# Side-chain replacements in a minibinder against UPF0102 protein E4H42_03400

The target is UPF0102 protein E4H42_03400 from Chromatiales.

Target sequence: MEYRRTGLVGQRAEQFAFGYLQKHGLRPIARNFHRRGGEIDLIMLDGECLTFIEVRYRASTAFGSASQTVDFHKQRKIIRTAALFVAQSRRYATHTMRFDIVAIEGSEELNVEWIKDAFRPNNSTL

Starting binder sequence: MEIEDFLNSLPEKARKIFKKFYEEVKKNGGKGLPEIVKKYKKKIDKRFLAQFFMLIVLIEDELD

Modelled complex:
């Protein structure tokens, strides 16, 4: 089973997710935002909700789904990077914030699973 | 600085309380963070709880 082999596969999945979300009314803000070793695949507006999106790709599998969740360490990296994004200006001062996962599965026929509000920053161990 | 920029990105009401929180954390040299978080969480408007925990992540990164 091979979820991701190259950057080309990841780029195609990300582009597919981007198009899917745009068709569902989300407005693009940024793509592939990087700060201090952290990355966010897509940043989009869902109305007045600033949405940070992790795109995951997996080929079809015979054994239960690949995790549709993002592990704790990845979540913290995404949250840190999102914080750095919003720190750049006051533009989003009154927006709500949400963290979504878009899971893309398959090869010839792609299935999309959009998991809204997949995780929240309030899971700090402190 | 990144934390200061984050604080300045907030609306004035949220910024004032978040700054008080951050100043208290700094006064204690980063010690007792869980207790200070517990104290301020109760004072934070729930609309800004996500941003509050974002700030905590930034602070933890700085303390490392």
């Amino acid at each position: 089973m091979e979820y991701r082999r190259t950057g080309l596969v990841g780029q195609r999945a990300e582009q597919f997710a981007f198009g899917y979300l745009q068709k569902h009314g989300l407005r693009p803000i940024a793509r592939n935002f990087h700060r201090r070793g952290g990355e966010i695949d897509l940043i989009m507006l869902d109305g007045e909700c600033l949405t940070f999106i992790e795109v995951r790709y997996r080929a079809s599998t015979a054994f239960g789904s690949a995790s549709q969740t993002v592990d704790f360490h990845k979540q913290r990296k995404i949250i840190r990077t999102a914080a750095l994004f919003v720190a750049q200006s006051r533009r989003y001062a009154t927006h709500t914030m949400r963290f979504d996962i878009v899971a893309i599965e398959g090869s010839e026929e792609l299935n999309v699973e959009w998991i809204k509000d997949a995780f929240r920053p309030n899971n700090s161990t402190l | 600085m990144e934390i200061e920029d984050f604080l300045n990105s907030l609306p004035e009401k949220a910024r004032k309380i978040f700054k008080k929180f951050y100043e208290e954390v700094k006064k204690n040299g980063g010690k007792g963070l869980p207790e200070i978080v517990k104290k301020y969480k109760k004072k934070i408007d729930k609309r800004f709880l996500a941003q509050f925990f974002m700030l905590i992540v930034l602070i933890e990164d700085e303390l490392d």

All structures and binding outcomes described here come from computation, and none has been measured.

## Position 51, the first helix and its loop

In trial 1, Q51T, in the binder's fourth helix, is predicted to be strongly unfavorable for binding. Glutamine rests against M97 in a target strand, whereas threonine gives up that contact and hydrogen-bonds to the backbone of target A93. The short, branched side chain probably lacks the reach to cover M97. The starting design remains the parent sequence.

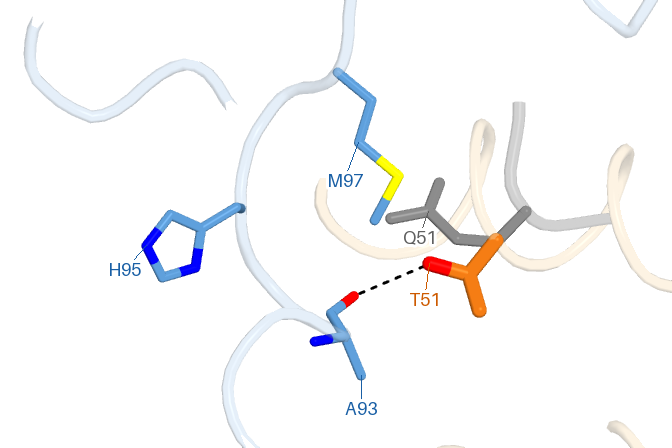
Q51T beside target A93, H95 and M97, with the old side chain in gray, the new one in orange and target residues in blue. These views use one predicted model apiece and draw its polar contacts as dashes; some don't hold up in repeat predictions, and the text doesn't count them.

If E2D, D5Y and L10Y are made together, as in trial 2, the binder is expected to bind the target far worse. In the first helix, D2 keeps the salt bridge to target R36 and the contact with L84 but no longer packs against R36, while position 5 only grazes target A87 with either side chain. In the following loop, Y10 settles on target A93, and binder P11 moves from there to T94. This trial alone cannot assign the loss, and all three replacements are dropped.

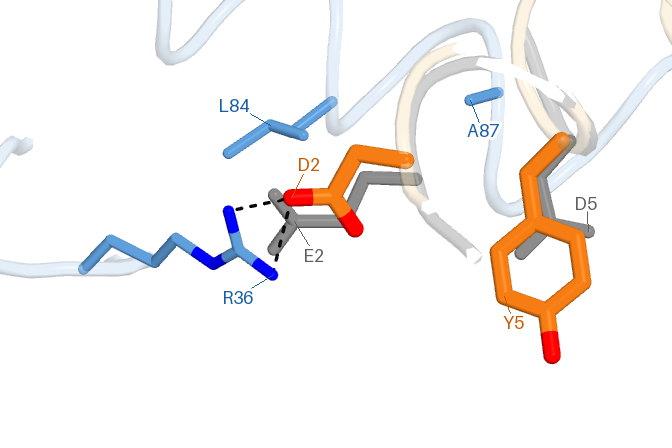
E2D and D5Y with target R36, L84 and A87.

Trial 3 tries L10Y alone, and modelled binding drops sharply. Leucine only brushes target R90, whereas tyrosine packs against A93, and binder M54 leaves target F99 for A82 and P121. The added contact is evidently no guarantee of a better fit. L10Y is discarded, and it could by itself account for the previous result.

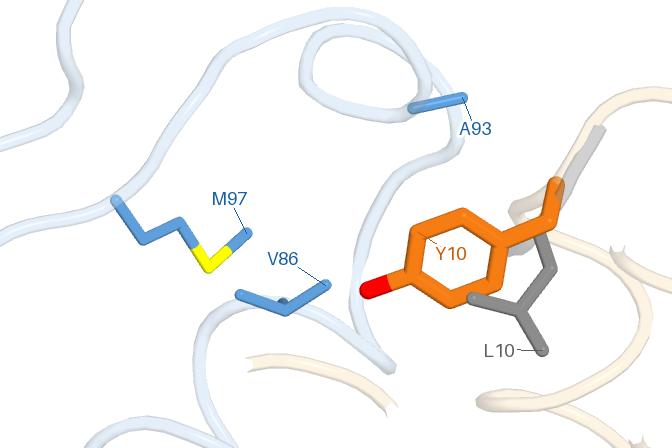
L10Y with target V86, A93 and M97.

In trial 4, N8R, L10Y and V57A, placed in the parent sequence, shift predicted binding very unfavorably. Binder position 8 keeps its backbone hydrogen bond to target R90, and Y10 again lies on A93. In the fourth helix, valine packs against target R76, I79 and R80, but alanine only skims the latter two. Lost packing may contribute, although L10Y is damaging enough to obscure the other effects. None is kept.

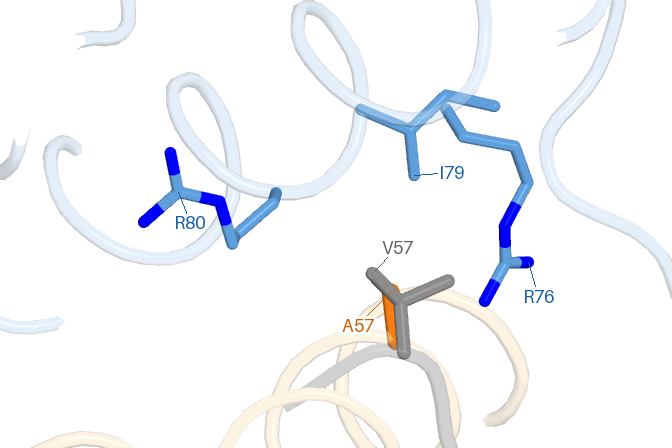
V57A with target R76, I79 and R80.

With L10F applied in trial 5, binding to the target is presumably maintained. Like tyrosine, phenylalanine reaches target A93, and binder M54 again loses target F99. Binder S9 now packs against target R90, and binder R15 is no longer close to that like charge. The two rings differ only by a hydroxyl, which suggests that this polar group is what suits the site poorly. The parent sequence is unchanged.

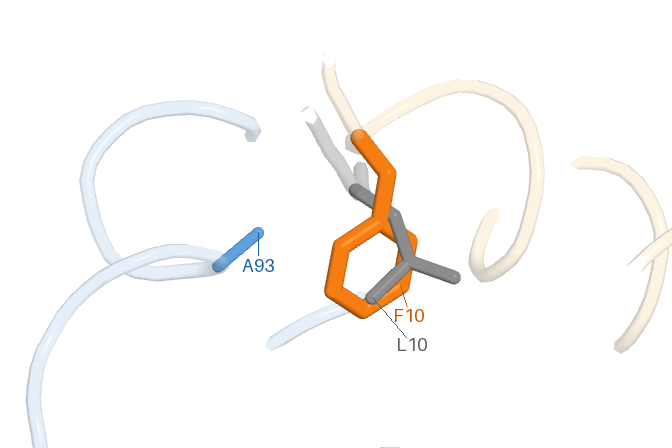
L10F with target A93.

## The fourth helix and the surrounding contacts

In trial 6, the combination of D5E, L58R and D61V is likely a major setback. No reliable binding pose emerges, so only the old contacts can be interpreted. Binder D5 hardly touches the target, but L58 sits on target A83 and L84, and D61 lies against R80. Putting arginine on a nonpolar patch while removing an acid from an arginine-rich helix is a plausible cause. The set is rejected.

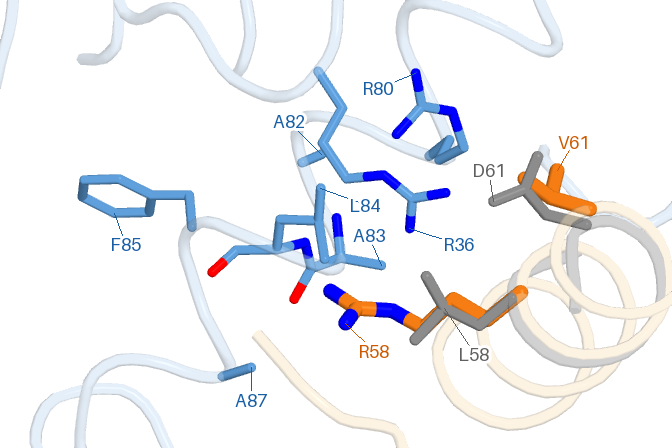
L58R and D61V, with the variant laid onto the earlier design's pose, near target R80, A83, L84 and A87.

In trial 7, I56A is predicted to be favorable for binding. Isoleucine in the binder's fourth helix makes only glancing contact with the target's terminal L126, yet the smaller alanine packs against it. Binder F53 also gains target N123, and M54 trades F99 for A82 and P121. Removing bulk may let the target's tail settle closer, and alanine suits a helix well. I56A enters the parent sequence.

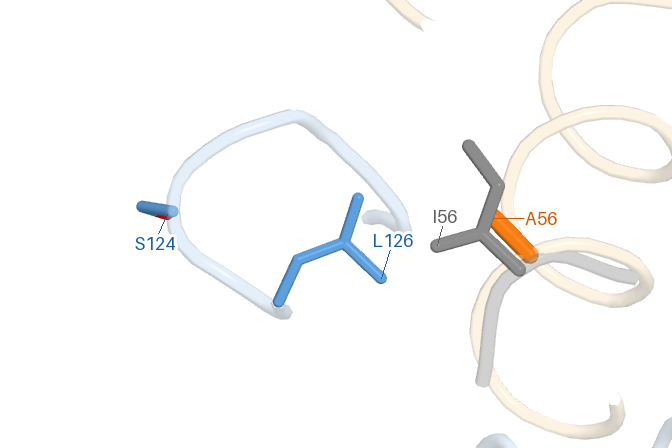
I56A with target S124 and L126.

If P11G, R15Q and L58D are made, as in trial 8, the binder is expected to bind far worse. The complex has no dependable pose. Glycine removes the loop proline that rests on target A93, glutamine removes a positive charge near target R90, and aspartate puts a charge where leucine covers target A83 and L84. The shared change at position 58 makes it a suspect here and in trial 6, though neither isolates it. None is retained.

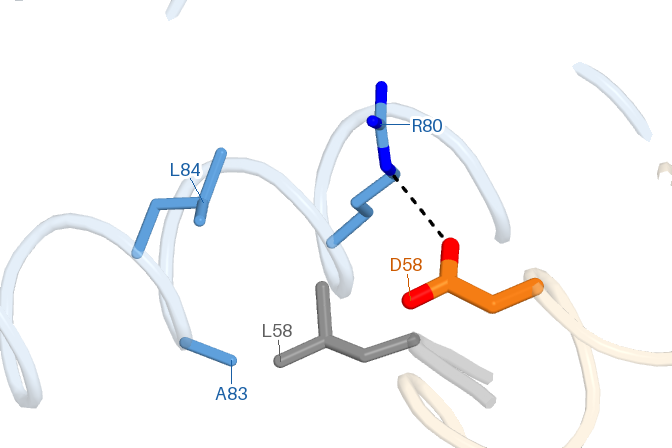
L58D with target R80, A83 and L84.

Trial 9 tries S9D, K41R and F48I, and modelled binding drops. Binder position 9 leaves target V86 and A87 for R90, which gains a salt bridge with binder D5 but loses its hydrogen bond to the backbone of binder N8. Position 41 stays marginal to target N123, and position 48 loses its faint contact with target A93. The first helix may be drawn toward R90 at the expense of its packing. The parent sequence stays as it is.

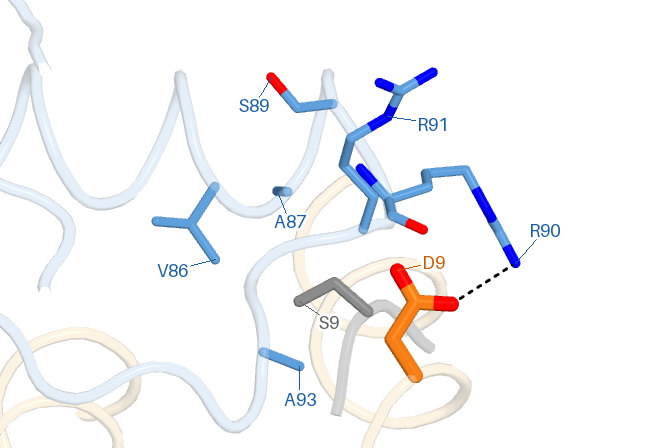
S9D with target V86, A87, R90 and A93.

In trial 10, P34K, Q51R and F53V, placed in the parent sequence, shift predicted binding favorably. In the third helix, K34 packs against target L126, where proline has no stable contact. R51 keeps target M97 and adds hydrogen bonds to the backbone of Y92 and H95, as suits a long side chain with a hydrogen-donating tip. V53 retains target P121 and N122 but releases N123, which now hydrogen-bonds to binder K41, and binder M54 regains target F99. The credit cannot be divided, and all three are carried forward.

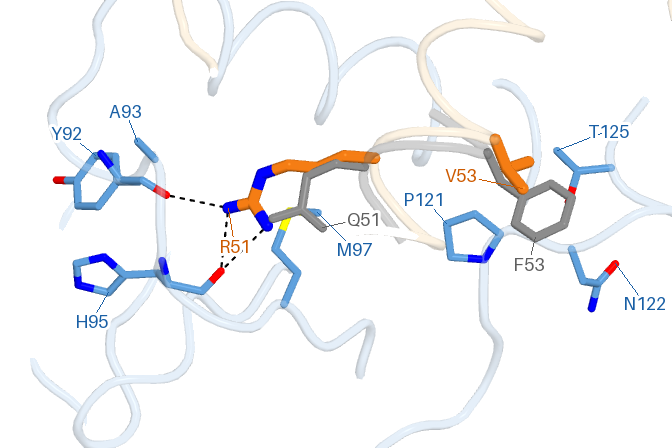
F53V and Q51R with target Y92, H95, M97, P121 and N122.

## Positions near the target's arginines

With E2D applied in trial 11, binding is presumably maintained. In the current parent sequence, binder E2 forms a salt bridge with target R80. Aspartate pairs with R35 and R36 instead and keeps the contact with L84. With several arginines nearby, either acid can apparently find a partner. E2 is retained.

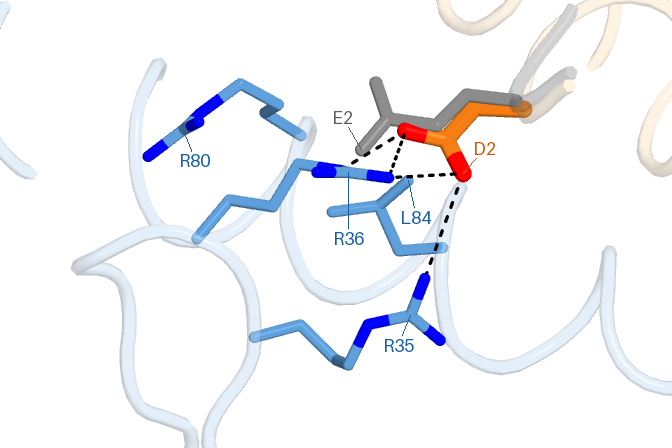
E2D with target R35, R36, R80 and L84.

In trial 12, E60S is likely a wash. Near the end of the binder's fourth helix, the salt bridge to target R76 becomes a hydrogen bond to the same residue. A polar partner seems sufficient here, perhaps because binder D61 also offers R76 a negative charge. The parent sequence keeps E60.

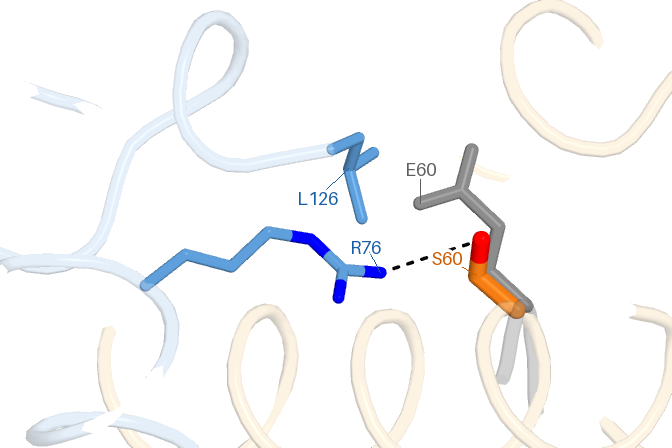
E60S with target R76 and L126.

In trial 13, F6L, A50Q and E60S together are predicted to be unfavorable for binding. The binder's phenylalanine spans target A83, V86 and A87, whereas leucine reaches only A87. Position 50 moves from target P121 to M97, and S60 again hydrogen-bonds to R76. Since E60S is neutral alone, the loss probably comes from reduced coverage at position 6, added bulk at position 50, or both. The set is not adopted.

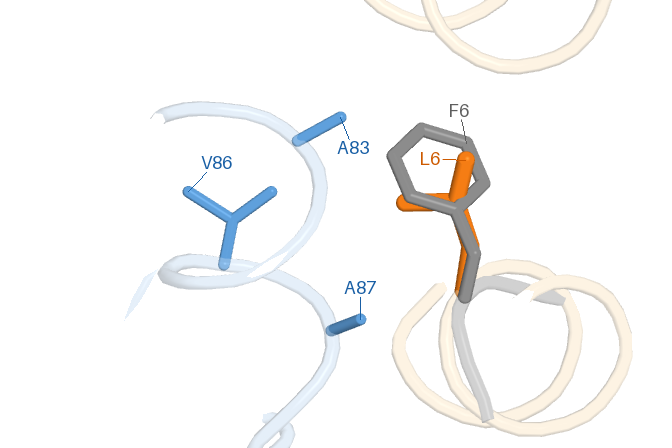
F6L with target A83, V86 and A87.

If R15L is made, as in trial 14, the binder is expected to bind about equally well. Arginine in the binder's second helix lies near the like charge of target R90, and leucine makes no lasting target contact. Removing the apparent repulsion brings no clear gain, possibly because water screens it. R15 stays.

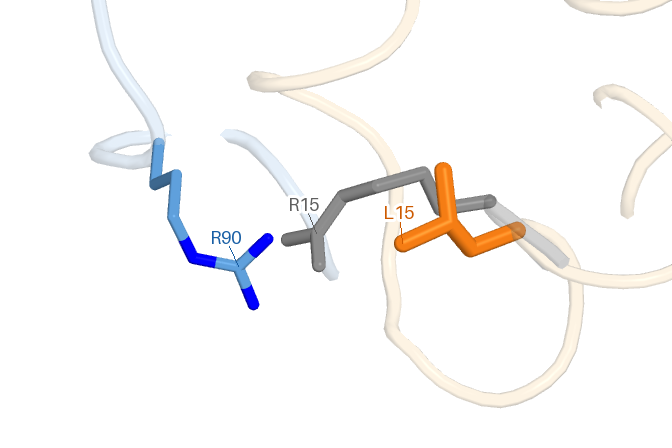
R15L with target R90.

Trial 15 tries L10E, and modelled binding drops. In this parent sequence, the backbone of binder L10 hydrogen-bonds to target R90. With glutamate that bond disappears, no salt bridge replaces it, and binder M54 loses target F99. Because a backbone bond needs no particular side chain, the effect is probably indirect, with a nonpolar residue helping to position the loop. Leucine is kept.

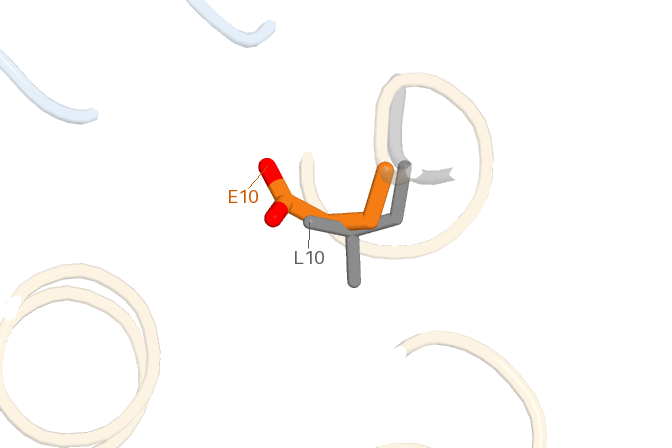
L10E, with no target residue close enough to be drawn.

## The hydrophobic contacts

In trial 16, K34Y, R51Y and M54W, placed in the parent sequence, shift predicted binding very unfavorably. No trustworthy pose is obtained. Binder M54 normally fits among target A82, A83, M97 and F99, where a large, rigid tryptophan may not be accommodated. Tyrosine is also unlikely to reproduce the hydrogen bonds of binder R51, and its effect at position 34, beside target L126, is unknown. All three are discarded.

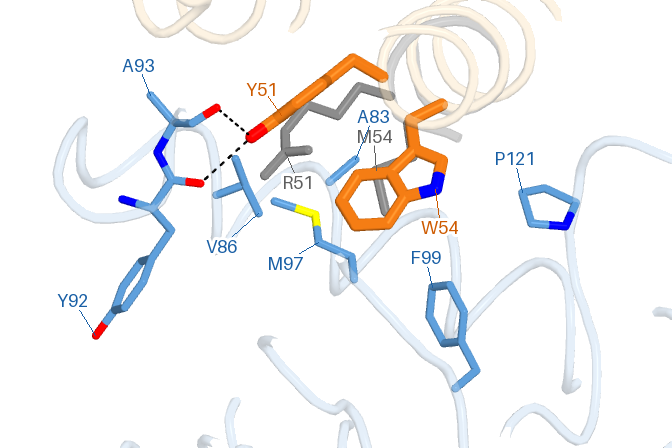
M54W and R51Y with target A83, Y92, M97 and F99.

With L10F, M54G and L58K applied in trial 17, binding is presumably much reduced. Glycine leaves the methionine site largely empty, only brushing target I79, R80 and A83, although binder A50 now reaches M97 and F99. K58 keeps target L84 but loses A83, and F10 has no persistent contact. L10F is neutral in the earlier background, so lost nonpolar packing in the fourth helix is the likelier explanation. None is carried forward.

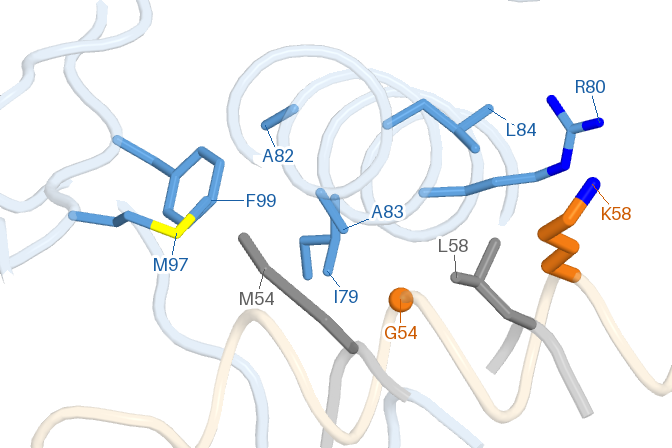
M54G and L58K with target A82, A83, L84, M97 and F99.

In trial 18, the combination of E2D, F6K and R15Y is likely a major setback. K6 reaches only target A87, giving up A83 and V86. D2 and Y15 make no stable contact, and binder S9 also loses target A87. Since E2D is tolerated alone and position 15 accepts leucine, suspicion falls on F6K, which brings a positive charge to a nonpolar patch flanked by arginines. The parent sequence is unchanged.

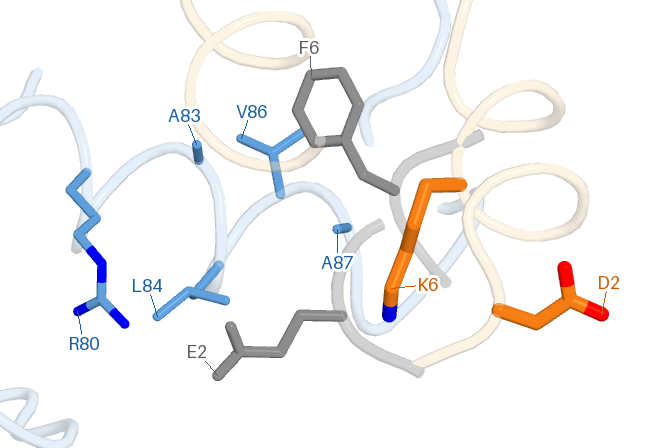
F6K and E2D with target R80, A83, L84, V86 and A87.

## The interface as a whole

The best design carries I56A from trial 7 and P34K, Q51R and F53V from trial 10. It is predicted to bind better than the starting design, with a confidently modelled interface.

Final binder sequence: MEIEDFLNSLPEKARKIFKKFYEEVKKNGGKGLKEIVKKYKKKIDKRFLARFVMLAVLIEDELD

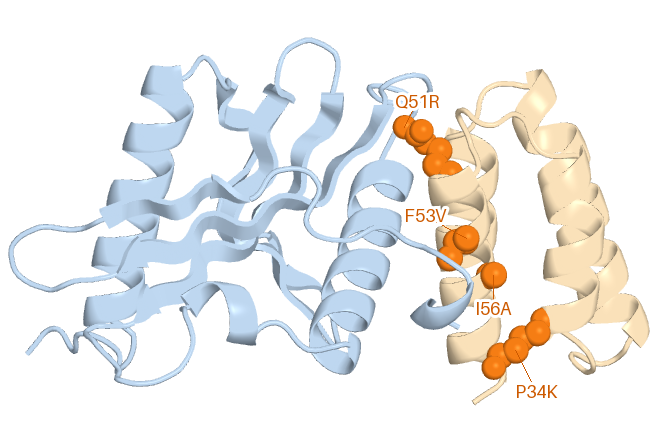
The final complex, with the target in pale blue, the binder in pale orange and the side chains that differ from the start as orange spheres.

The predictions favor a nonpolar center in which binder M54 fits among target A82, A83, M97 and F99, L58 covers A83 and L84, F6 spans A83, V86 and A87, and V57 lies against R76 and R80. Variants that shrink, enlarge or charge these side chains all fare worse, although each carries other replacements too.

Around this center, the predictions favor a long hydrogen-bond donor at binder position 51, able to lie on target M97 and reach the backbone of Y92 and H95. Against the target's tail they favor alanine at position 56, with V53 and K34 supported only in combination with R51. Binder E2, E60 and D61 complement the target's arginines, though position 2 accepts aspartate and position 60 serine. Position 10 does best with leucine or, at least in the starting background, phenylalanine. The predictions argue against threonine at position 51, tyrosine or glutamate at position 10, and giving up nonpolar packing for added charge.